# Reshaping an antibody against a bacterial Imm-5-like domain

An aspartate sits between exposed tryptophans on an alanine-rich helix, placing a negative charge in the middle of a largely hydrophobic surface. It marks the site on a bacterial Imm-5-like domain-containing protein that this antibody Fv is designed to recognize.

Target: MVFYKVLDAEGCSCNGGDSKWSLPTQNDDGTWTPGEWMPEIEGPLVECERGYHIATREQLVQWLNARIFVAETDGELIESTDHEKWVARKVRLVSEIAWDERTARLFACDCAEHVLHLYEKNCPNDTRPRKAIETARAYAEGKSTEEELAAAMAAAWDAAWAATRAAAMAAARDAEREWQTERLAQYLNGEV

Starting design: VH: QVQLVESGGNVVQPGRSLRLSCTASGFTLSYYSMHWVRQAPDKGLEWVAIILAVADETFYADSVKGRFTISRDNSKDTLYLQMNSLRAEDTAVYYCAKLGVDPFGFGFLDVWGQGTTVTVSS VL: DIQMTQSPSTLSASVGDRVTITCRASQSVFTYLAWYQQKPGKAPKLLIYKASTLQSGVPSRFSGSGSGTEFTLTISGLQPDDFATYYCQQLDYWFTFGQGTKVEIK

Here is the predicted structure of the unmutated complex.
């Protein structure tokens, strides 16, 4: 089972934990030197209170932020009661995934495009959502402005929200989540 | 400077109508979904309505559906809430709010106006 | 409909204290949860979105955690400016707010 840790751009926890993690470094030959083991947690592990929070591939989409690391654990390890994360006593970060703001935007565009047909079925003459996704992809390739990106992301959110809420089906939400997980795995494995 | 300013709040009798306005500055209103959120005296926040940037599609809380209409005039960067058949329980401060979206597609209400007060009493 | 329940409804604390506020959803909302601060007579202000991401310009003493049905907002080293009412909001299915938690000076 592979674990991941998501951190912000500065290498700090995104979920309210300690402010600074020991980060892995990439050697000149492309191999990785792991970061130091984070201080061992003392006392009982308690989700959301005591322990390092990490995620499996299947849990990861909801935690996304600027940076993704492969995590290694040692000692006690428990899954949270809601099955959305794991809590570990001892963690180090082994390597960093090739994941940056460009890659994140392309992933978000893939997600919005995946549901776009639901919107277009009901609003076939409105091309604004498809154009917004195209603009967001162009920004990731350096072809649009930051203001154009912000507007495009908002319009893509609108289309996705309207499409899934118009369907009003829990099964559609679950299937979309599962698709997003599989798509993210392709990015993590370097397949896209 | 990004800003939202509500106006049009007043004291009215039950059964009457009132139109609220929300003027946007520092951003292009038509690019974003906009919300109305209200807060009754000494109570919590209650979501009221959304108008999507895409196709100006509108959605409402059950408590106001059929009575309230959200709309906007993009040439004036102004959002509206038309409130008909007002009831005592509609008494509240009404806020407009902008939906922000992060690079990962997560939405949140990032900019709020100062609110305008509607009092419905006989 | 997804119901959001905050606890406690009111808490008393002193400057410098560590304060924790809890928000519980009636069904999983994953991480699609935001926290807002509201001072008397003022509009709400976004503090945290996506359960744990700090909004730009918000002091680092604020932090959020949780997923699924259980979420916390923590203020480490409470300041005079932090005495306010705090609301959670889920944005997974519609837009439900919690009832609020008032943080008062002890």
């Amino acid at each position: 089972m592979v674990f991941y840790k998501v951190l912000d751009a500065e290498g700090c926890s995104c979920n309210g934990g300690d402010s600074k993690w020991s980060l892995p470094t990439q050697n000149d030959d492309g191999t990785w030197t792991p970061g130091e083991w984070m201080p061992e947690i003392e006392g009982p592990l308690v989700e959301c209170e005591r322990g390092y929070h990490i995620a499996t591939r299947e849990q990861l989409v909801q935690w996304l932020n600027a940076r993704i690391f492969v995590a290694e654990t040692d000692g006690e390890l428990i899954e949270s009661t809601d099955h959305e994360k794991w809590v570990a006593r001892k963690v180090r970060l082994v390597s960093e995934i090739a994941w940056d703001e460009r890659t994140a935007r392309l992933f978000a565009c893939d997600c919005a495009e995946h549901v776009l047909h639901l919107y277009e079925k009901n609003c076939p003459n409105d091309t604004r959502p498809r154009k917004a996704i195209e603009t967001a992809r162009a920004y990731a390739e350096g072809k649009s402005t930051e203001e154009e990106l912000a507007a495009a992301m908002a319009a893509a959110w609108d289309a996705a929200w309207a499409a899934t809420r118009a369907a009003a089906m829990a099964a559609a939400r679950d299937a979309e989540r599962e698709w997003q997980t599989e798509r993210l795995a392709q990015y993590l494995n370097g397949e896209v | 400077q990004v800003q939202l300013v509500e106006s049009g709040g007043n004291v009215v009798q039950p059964g009457r109508s009132l139109r609220l306005s929300c003027t946007a500055s520092g951003f292009t209103l038509s690019y974003y979904s906009m919300h109305w959120v209200r807060q009754a005296p000494d109570k919590g926040l209650e979501w009221v309505a959304i108008i999507l940037a895409v196709a100006d599609e509108t959605f409402y809380a059950d408590s106001v559906k059929g009575r309230f209409t959200i709309s906007r005039d993009n040439s004036k960067d102004t959002l509206y809430l038309q409130m008909n058949s007002l009831r005592a329980e509609d008494t509240a401060v009404y806020y407009c709010a902008k939906l922000g979206v992060d690079p990962f597609g997560f939405g949140f209400l990032d900019v709020w106006g100062q609110g305008t007060t509607v009092t419905v009493s006989s | 409909d997804i119901q959001m329940t905050q606890s406690p409804s009111t808490l008393s604390a002193s400057v410098g204290d560590r304060v924790t506020i809890t928000c519980r959803a009636s069904q999983s909302v994953f991480t699609y949860l935001a926290w807002y601060q509201q001072k008397p007579g003022k509009a709400p202000k976004l503090l945290i979105y996506k359960a744990s991401t700090l909004q730009s310009g918000v002091p680092s003493r604020f932090s959020g955690s949780g997923s699924g049905t259980e979420f916390t907002l923590t203020i480490s080293g409470l300041q005079p400016d932090d005495f306010a009412t705090y609301y959670c909001q889920q944005l997974d299915y519609w837009f439900t707010f919690g009832q609020g938690t008032k943080v008062e000076i002890k």

All structures and binding changes here are computed from modelled interfaces, and none is measured. HC and LC denote the antibody's heavy and light chains, each numbered sequentially.

At the start, HC S33 and the backbone of CDR-H2 hydrogen-bond to that aspartate, target D158, while CDR-H3 and CDR-L3 cover target W157 and W161. The LC also reaches target Q62, R165, R173 and R177. Each variant is built on the running best and compared with it.

## Variant 1: HC L99M

HC L99M is predicted to be harmless, with no clear gain. In CDR-H3, methionine lies against target W157 as leucine does, and HC Y31 adds a contact with target E147. Either hydrophobic side chain seems able to cover the indole ring. The starting design remains the running best.

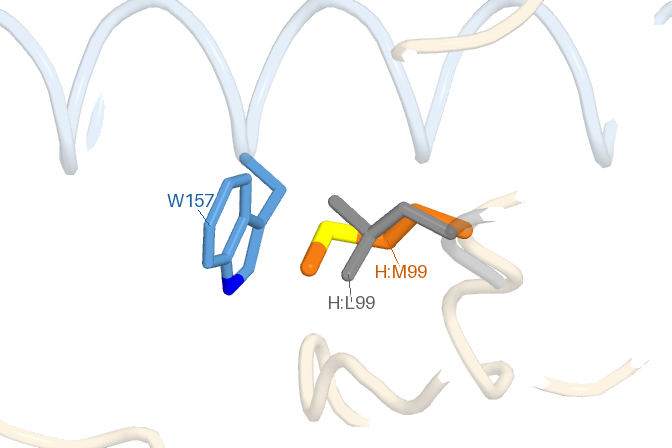
HC L99M beside target W157, with the old side chain gray, the new one orange and target residues blue. Throughout, dashed lines are the polar contacts of just the one model drawn; the text goes by what most predictions agree on, which may be fewer bonds.

## Variant 2: HC A53D and D56Q, LC K50Y and T53Y

Together, HC A53D, HC D56Q, LC K50Y and LC T53Y are computed to be unfavorable. The variant has no reliable placement, so only the old contacts offer clues. The backbone of HC A53 hydrogen-bonds to target D158, which an aspartate here might repel. LC K50 bonds to the backbone of target L64, a role tyrosine may not fill. HC D56 and LC T53 only graze the target. The set is dropped.

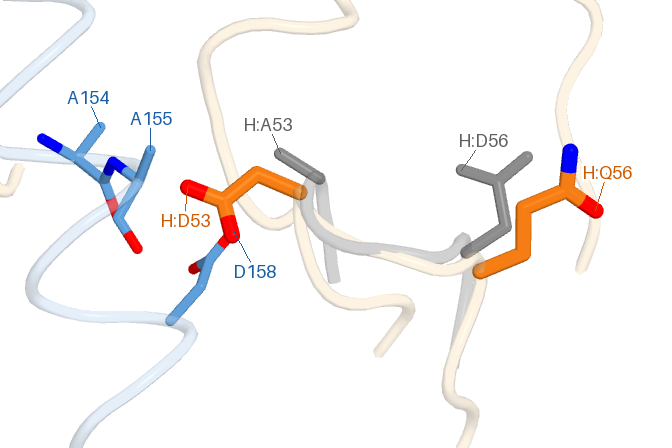
HC A53D and D56Q laid onto the earlier design's pose, with target A154, A155 and D158.

## Variant 3: HC Y31K, A53T, V54I and F104Y

The combination of HC Y31K, A53T, V54I and F104Y is predicted to strengthen binding. HC T53 keeps the backbone hydrogen bond to target D158 and adds one from its hydroxyl. In CDR-H3, HC Y104 still rests on target L64, N65 and A104, trades W99 for A66, and hydrogen-bonds to the backbone of N65 and A66.

HC K31 touches target A151 as tyrosine did, while HC I54 trades target A155 for A159 and loses a backbone bond to D158. The added hydroxyls are a plausible source of the gain, though neither is tested alone. All four replacements enter the running best.

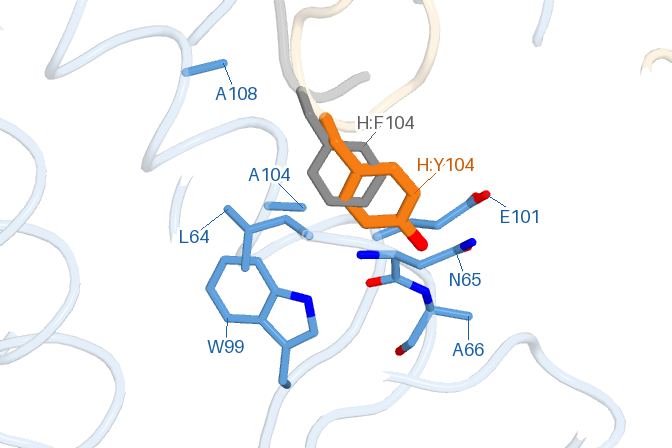
HC F104Y among target L64, N65, A66, W99, E101, A104 and A108.

## Variant 4: HC Y32N and I50G, LC D92Q

With HC Y32N, HC I50G and LC D92Q, the design is far less likely to bind, by the model. No dependable pose emerges. In the running best, HC Y32 covers target A151 and A154, HC I50 touches target W161, and LC D92 forms a salt bridge with target R173. The replacements remove hydrophobic surface and a complementary charge, and any of these losses could matter. None is kept.

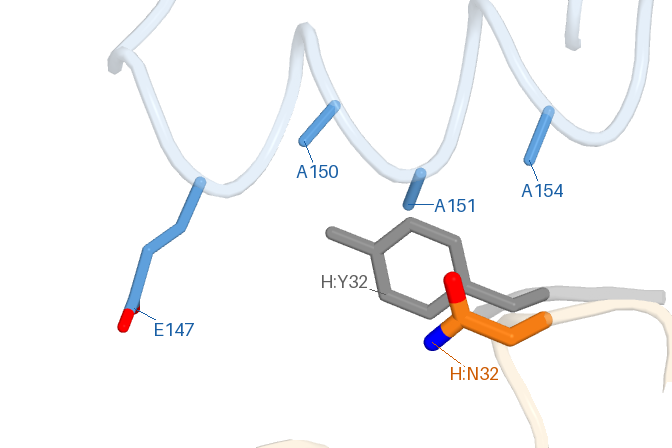
HC Y32N near target E147, A150, A151 and A154.

## Variant 5: HC F59Y and G105E, LC Y32F

HC F59Y, HC G105E and LC Y32F are jointly predicted to be very harmful. The new pose is too uncertain to read. HC G105 lies close to target A108 and W157, where a large, charged glutamate may not fit. HC F59 normally contacts target W161 and R165, and LC Y32F removes the hydroxyl that bonds to target R177. The running best stands.

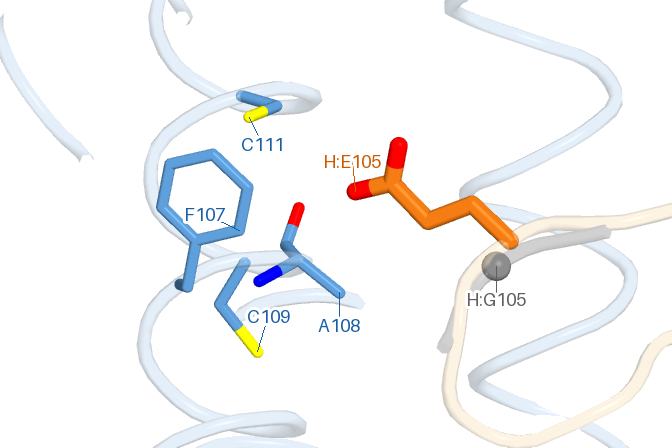
HC G105E near target F107, A108, C109 and C111.

## Variant 6: HC K31H and I54V, LC Y32K

The variant carrying HC K31H, HC I54V and LC Y32K is superior by the score. HC H31 keeps the contact with target A151. The restored HC V54 stays on target P129 but no longer reaches D158 or A159. LC K32 gives up the hydrogen bond to target R177 and finds no lasting partner, while LC F30 gains a contact with target R173.

These contacts do not readily explain the gain, but they suggest that the bond from LC position 32 is dispensable. All three replacements are carried forward.

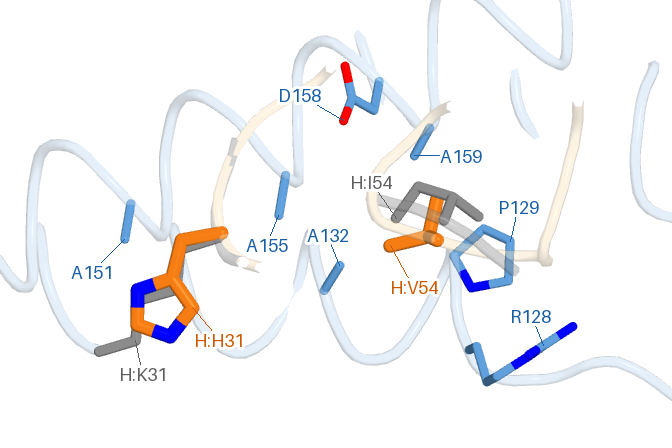
HC I54V and K31H, with target R128, P129, A132, A151, A155, D158 and A159.

## Variant 7: LC Y93K

On its own, LC Y93K is predicted to weaken binding greatly. This CDR-L3 residue still touches target R165, but a positive charge now replaces an aromatic ring that suits arginine's flat guanidinium group. Repulsion may disturb the wider fit, since HC F59, V101 and Y104 lose contacts with target R165, A154 and L64, respectively. Tyrosine stays.

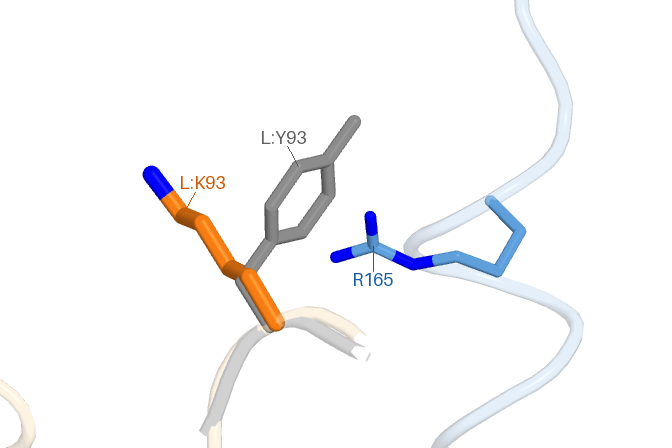
LC Y93K beside target R165, with the old binder laid onto the new pose.

## Variant 8: HC A55E and L99Q, LC F30Y

Combining HC A55E, HC L99Q and LC F30Y is computed to be highly unfavorable. HC A55 only skirts the target, whereas glutamate forms a salt bridge with target R128 but also approaches the negative D126. HC Q99 puts a polar amide against target W157. LC Y30 keeps target R177 and exchanges R173 for Q62. Repulsion or poorer hydrophobic cover may outweigh the salt bridge, and the set is discarded.

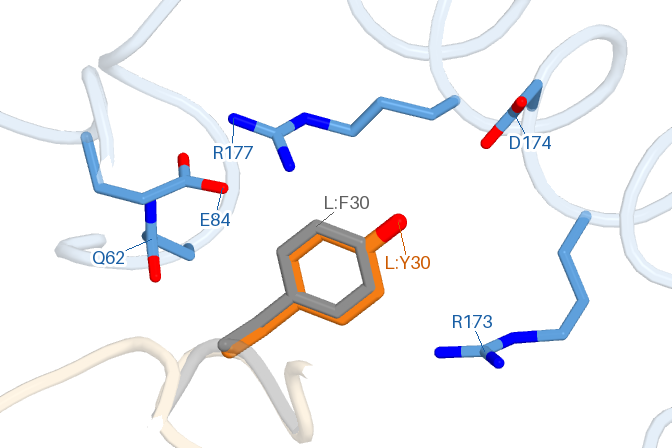
LC F30Y among target Q62, E84, R173, D174 and R177.

## Variant 9: HC L52D and G107L, LC T31Y

HC L52D, HC G107L and LC T31Y make the design markedly inferior by the score. Leucine at HC 52 lies across target D158 and W161, while aspartate hardly engages and brings a like charge toward D158. LC Y31 keeps target W63 and reaches C14, but loses threonine's hydrogen bond to the Q62 backbone.

HC L107 makes no stable contact, and CDR-H3 loses contacts with target W157, R105 and Q62, perhaps because replacing glycine distorts the loop. The running best is unchanged.

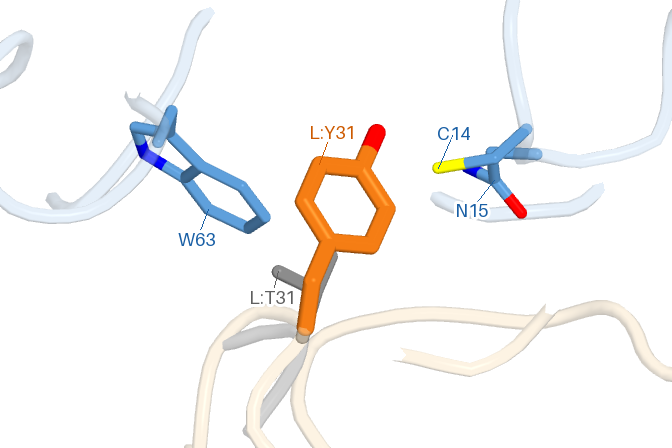
LC T31Y near target C14, N15 and W63, with the old binder laid onto the new pose.

## Variant 10: HC L52I, D56M, E57M and L99K

As a group, HC L52I, D56M, E57M and L99K are predicted to weaken binding severely. The model cannot place this variant with confidence. HC D56 and E57 make little or no contact beforehand, so suspicion falls on the leucines. Lysine brings charge to the hydrophobic contact with target W157, and isoleucine changes the shape presented to target D158 and W161. Nothing is retained.

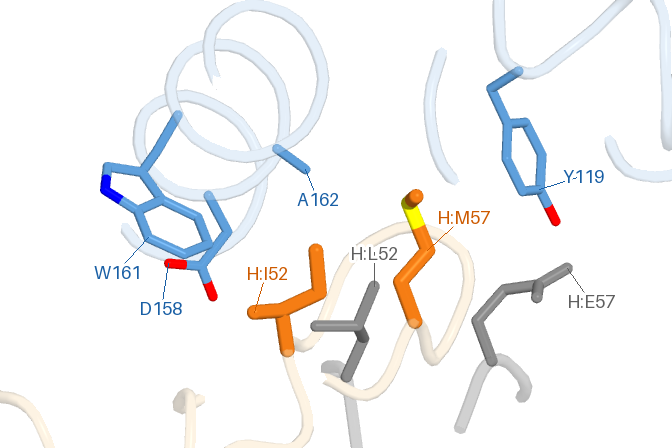
HC L52I and E57M, with target Y119, D158, W161 and A162.

## Variant 11: HC L52R, A55P and F108G

The set HC L52R, A55P and F108G is predicted to be harmful. HC R52 gains a salt bridge and a hydrogen bond to target D158 but leaves W161, and HC P55 settles against target Y119. HC 108 has no steady target contact in either form, yet CDR-H3 rearranges. Despite some new contacts, HC L99 leaves target W157 and HC Y104 loses its bonds to the target backbone. The phenylalanine may support the loop from within. The set is not adopted.

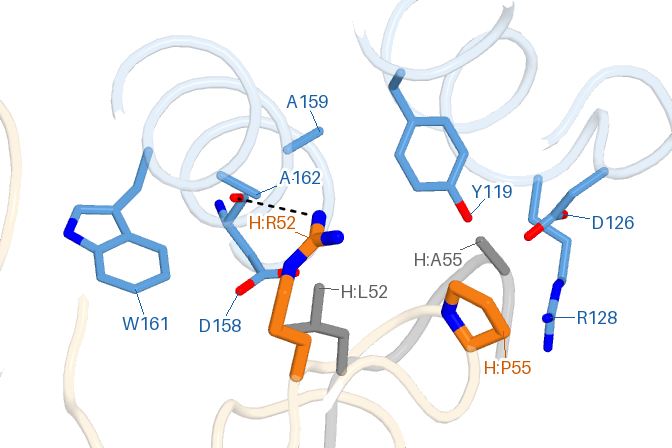
HC L52R and A55P, with target Y119, D126, R128, D158, A159, W161 and A162.

## Variant 12: HC D56A and L99A, LC Y93H and F95K

By the model, HC D56A, HC L99A, LC Y93H and LC F95K leave the antibody much less likely to bind. Its position on the target is unresolved. HC L99 and LC F95 normally share target W157, with F95 also covering W161, so alanine and lysine probably strip this patch of hydrophobic partners. LC H93 offers target R165 a smaller ring, and HC D56 has no steady contact to lose. The running best holds.

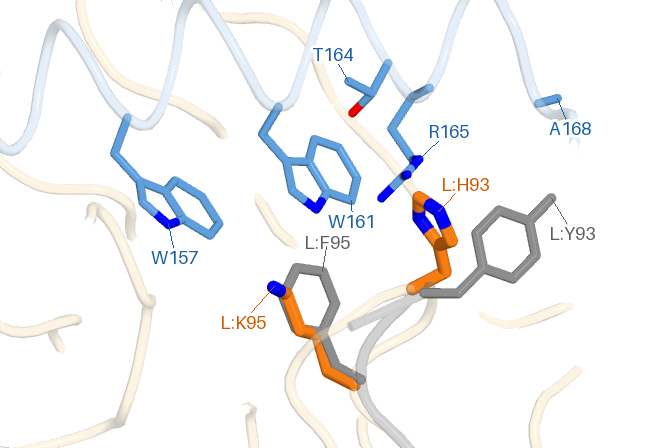
LC Y93H and F95K laid onto the earlier design's pose, with target W157, W161, T164, R165 and A168.

## Variant 13: HC Y32E

HC Y32E alone is computed to be strongly unfavorable. Tyrosine in CDR-H1 spreads over target A151 and A154, whereas glutamate only brushes A154. HC V101 also shifts from target A154 to M153. Alanine methyl groups offer a carboxylate no polar partner, so this surface appears to prefer a broad ring, consistent with variant 4. Tyrosine is kept.

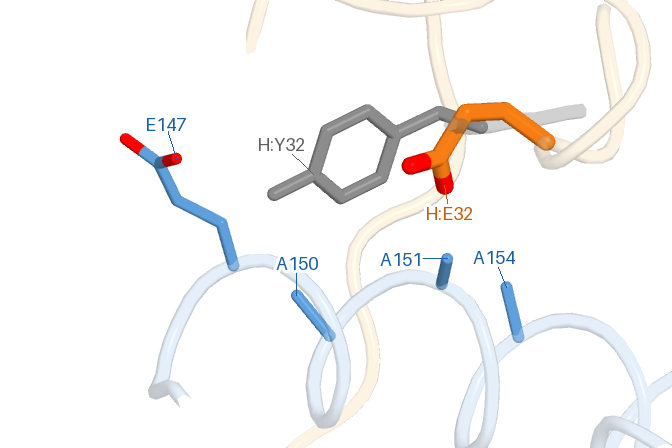
HC Y32E near target E147, A150, A151 and A154.

## Variant 14: HC E57Q

The single replacement HC E57Q is predicted to be helpful. Glutamate at this CDR-H2 position scarcely reaches target Y119, while glutamine rests against it and forms a hydrogen bond. HC V101 also gains a contact with target M153. The amide preserves the side chain's length and removes a negative charge near target D126, which may allow the closer approach. The replacement is kept.

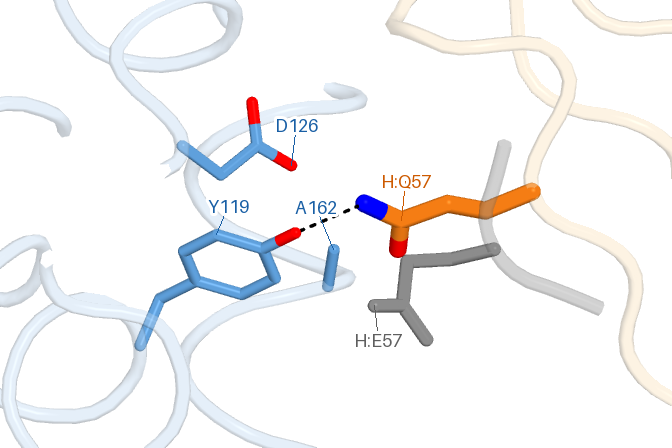
HC E57Q with target Y119, D126 and A162.

## What the predictions favor

Variant 14 is the overall best, far superior to the start by the score and with a confidently modelled interface. It carries HC Y31H, A53T, E57Q and F104Y, plus LC Y32K.

Final design: VH: QVQLVESGGNVVQPGRSLRLSCTASGFTLSHYSMHWVRQAPDKGLEWVAIILTVADQTFYADSVKGRFTISRDNSKDTLYLQMNSLRAEDTAVYYCAKLGVDPYGFGFLDVWGQGTTVTVSS VL: DIQMTQSPSTLSASVGDRVTITCRASQSVFTKLAWYQQKPGKAPKLLIYKASTLQSGVPSRFSGSGSGTEFTLTISGLQPDDFATYYCQQLDYWFTFGQGTKVEIK

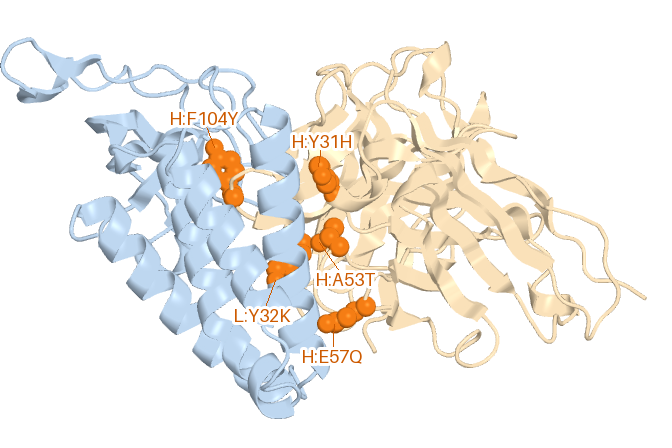
The final complex, with the target pale blue, the binder pale orange and side chains that differ from the start as orange spheres.

The predictions favor hydrophobic cover along the target's helix: HC Y32 over A151 and A154, and HC L52, L99, V101 and LC F95 around W157 and W161. Methionine also serves at HC 99.

Polar target groups appear to suit neutral hydrogen-bonding partners: HC S33 and T53 at D158, HC Y104 at the backbone of N65 and A66, LC T31 at Q62, and HC Q57 at Y119. Of these, only the glutamine's benefit is isolated. Among the target's arginines, the favored design keeps aromatic LC Y93 against R165 and acidic LC D92 against R173.

The clearest replacements to avoid are glutamate at HC 32 and lysine at LC 93. Combined variants also caution against acids near target D158 or D126, polar or charged groups against the tryptophans, and changes to HC G105, G107 or F108, which may shape CDR-H3. A new salt bridge is no guarantee of better predicted binding when the surrounding fit suffers.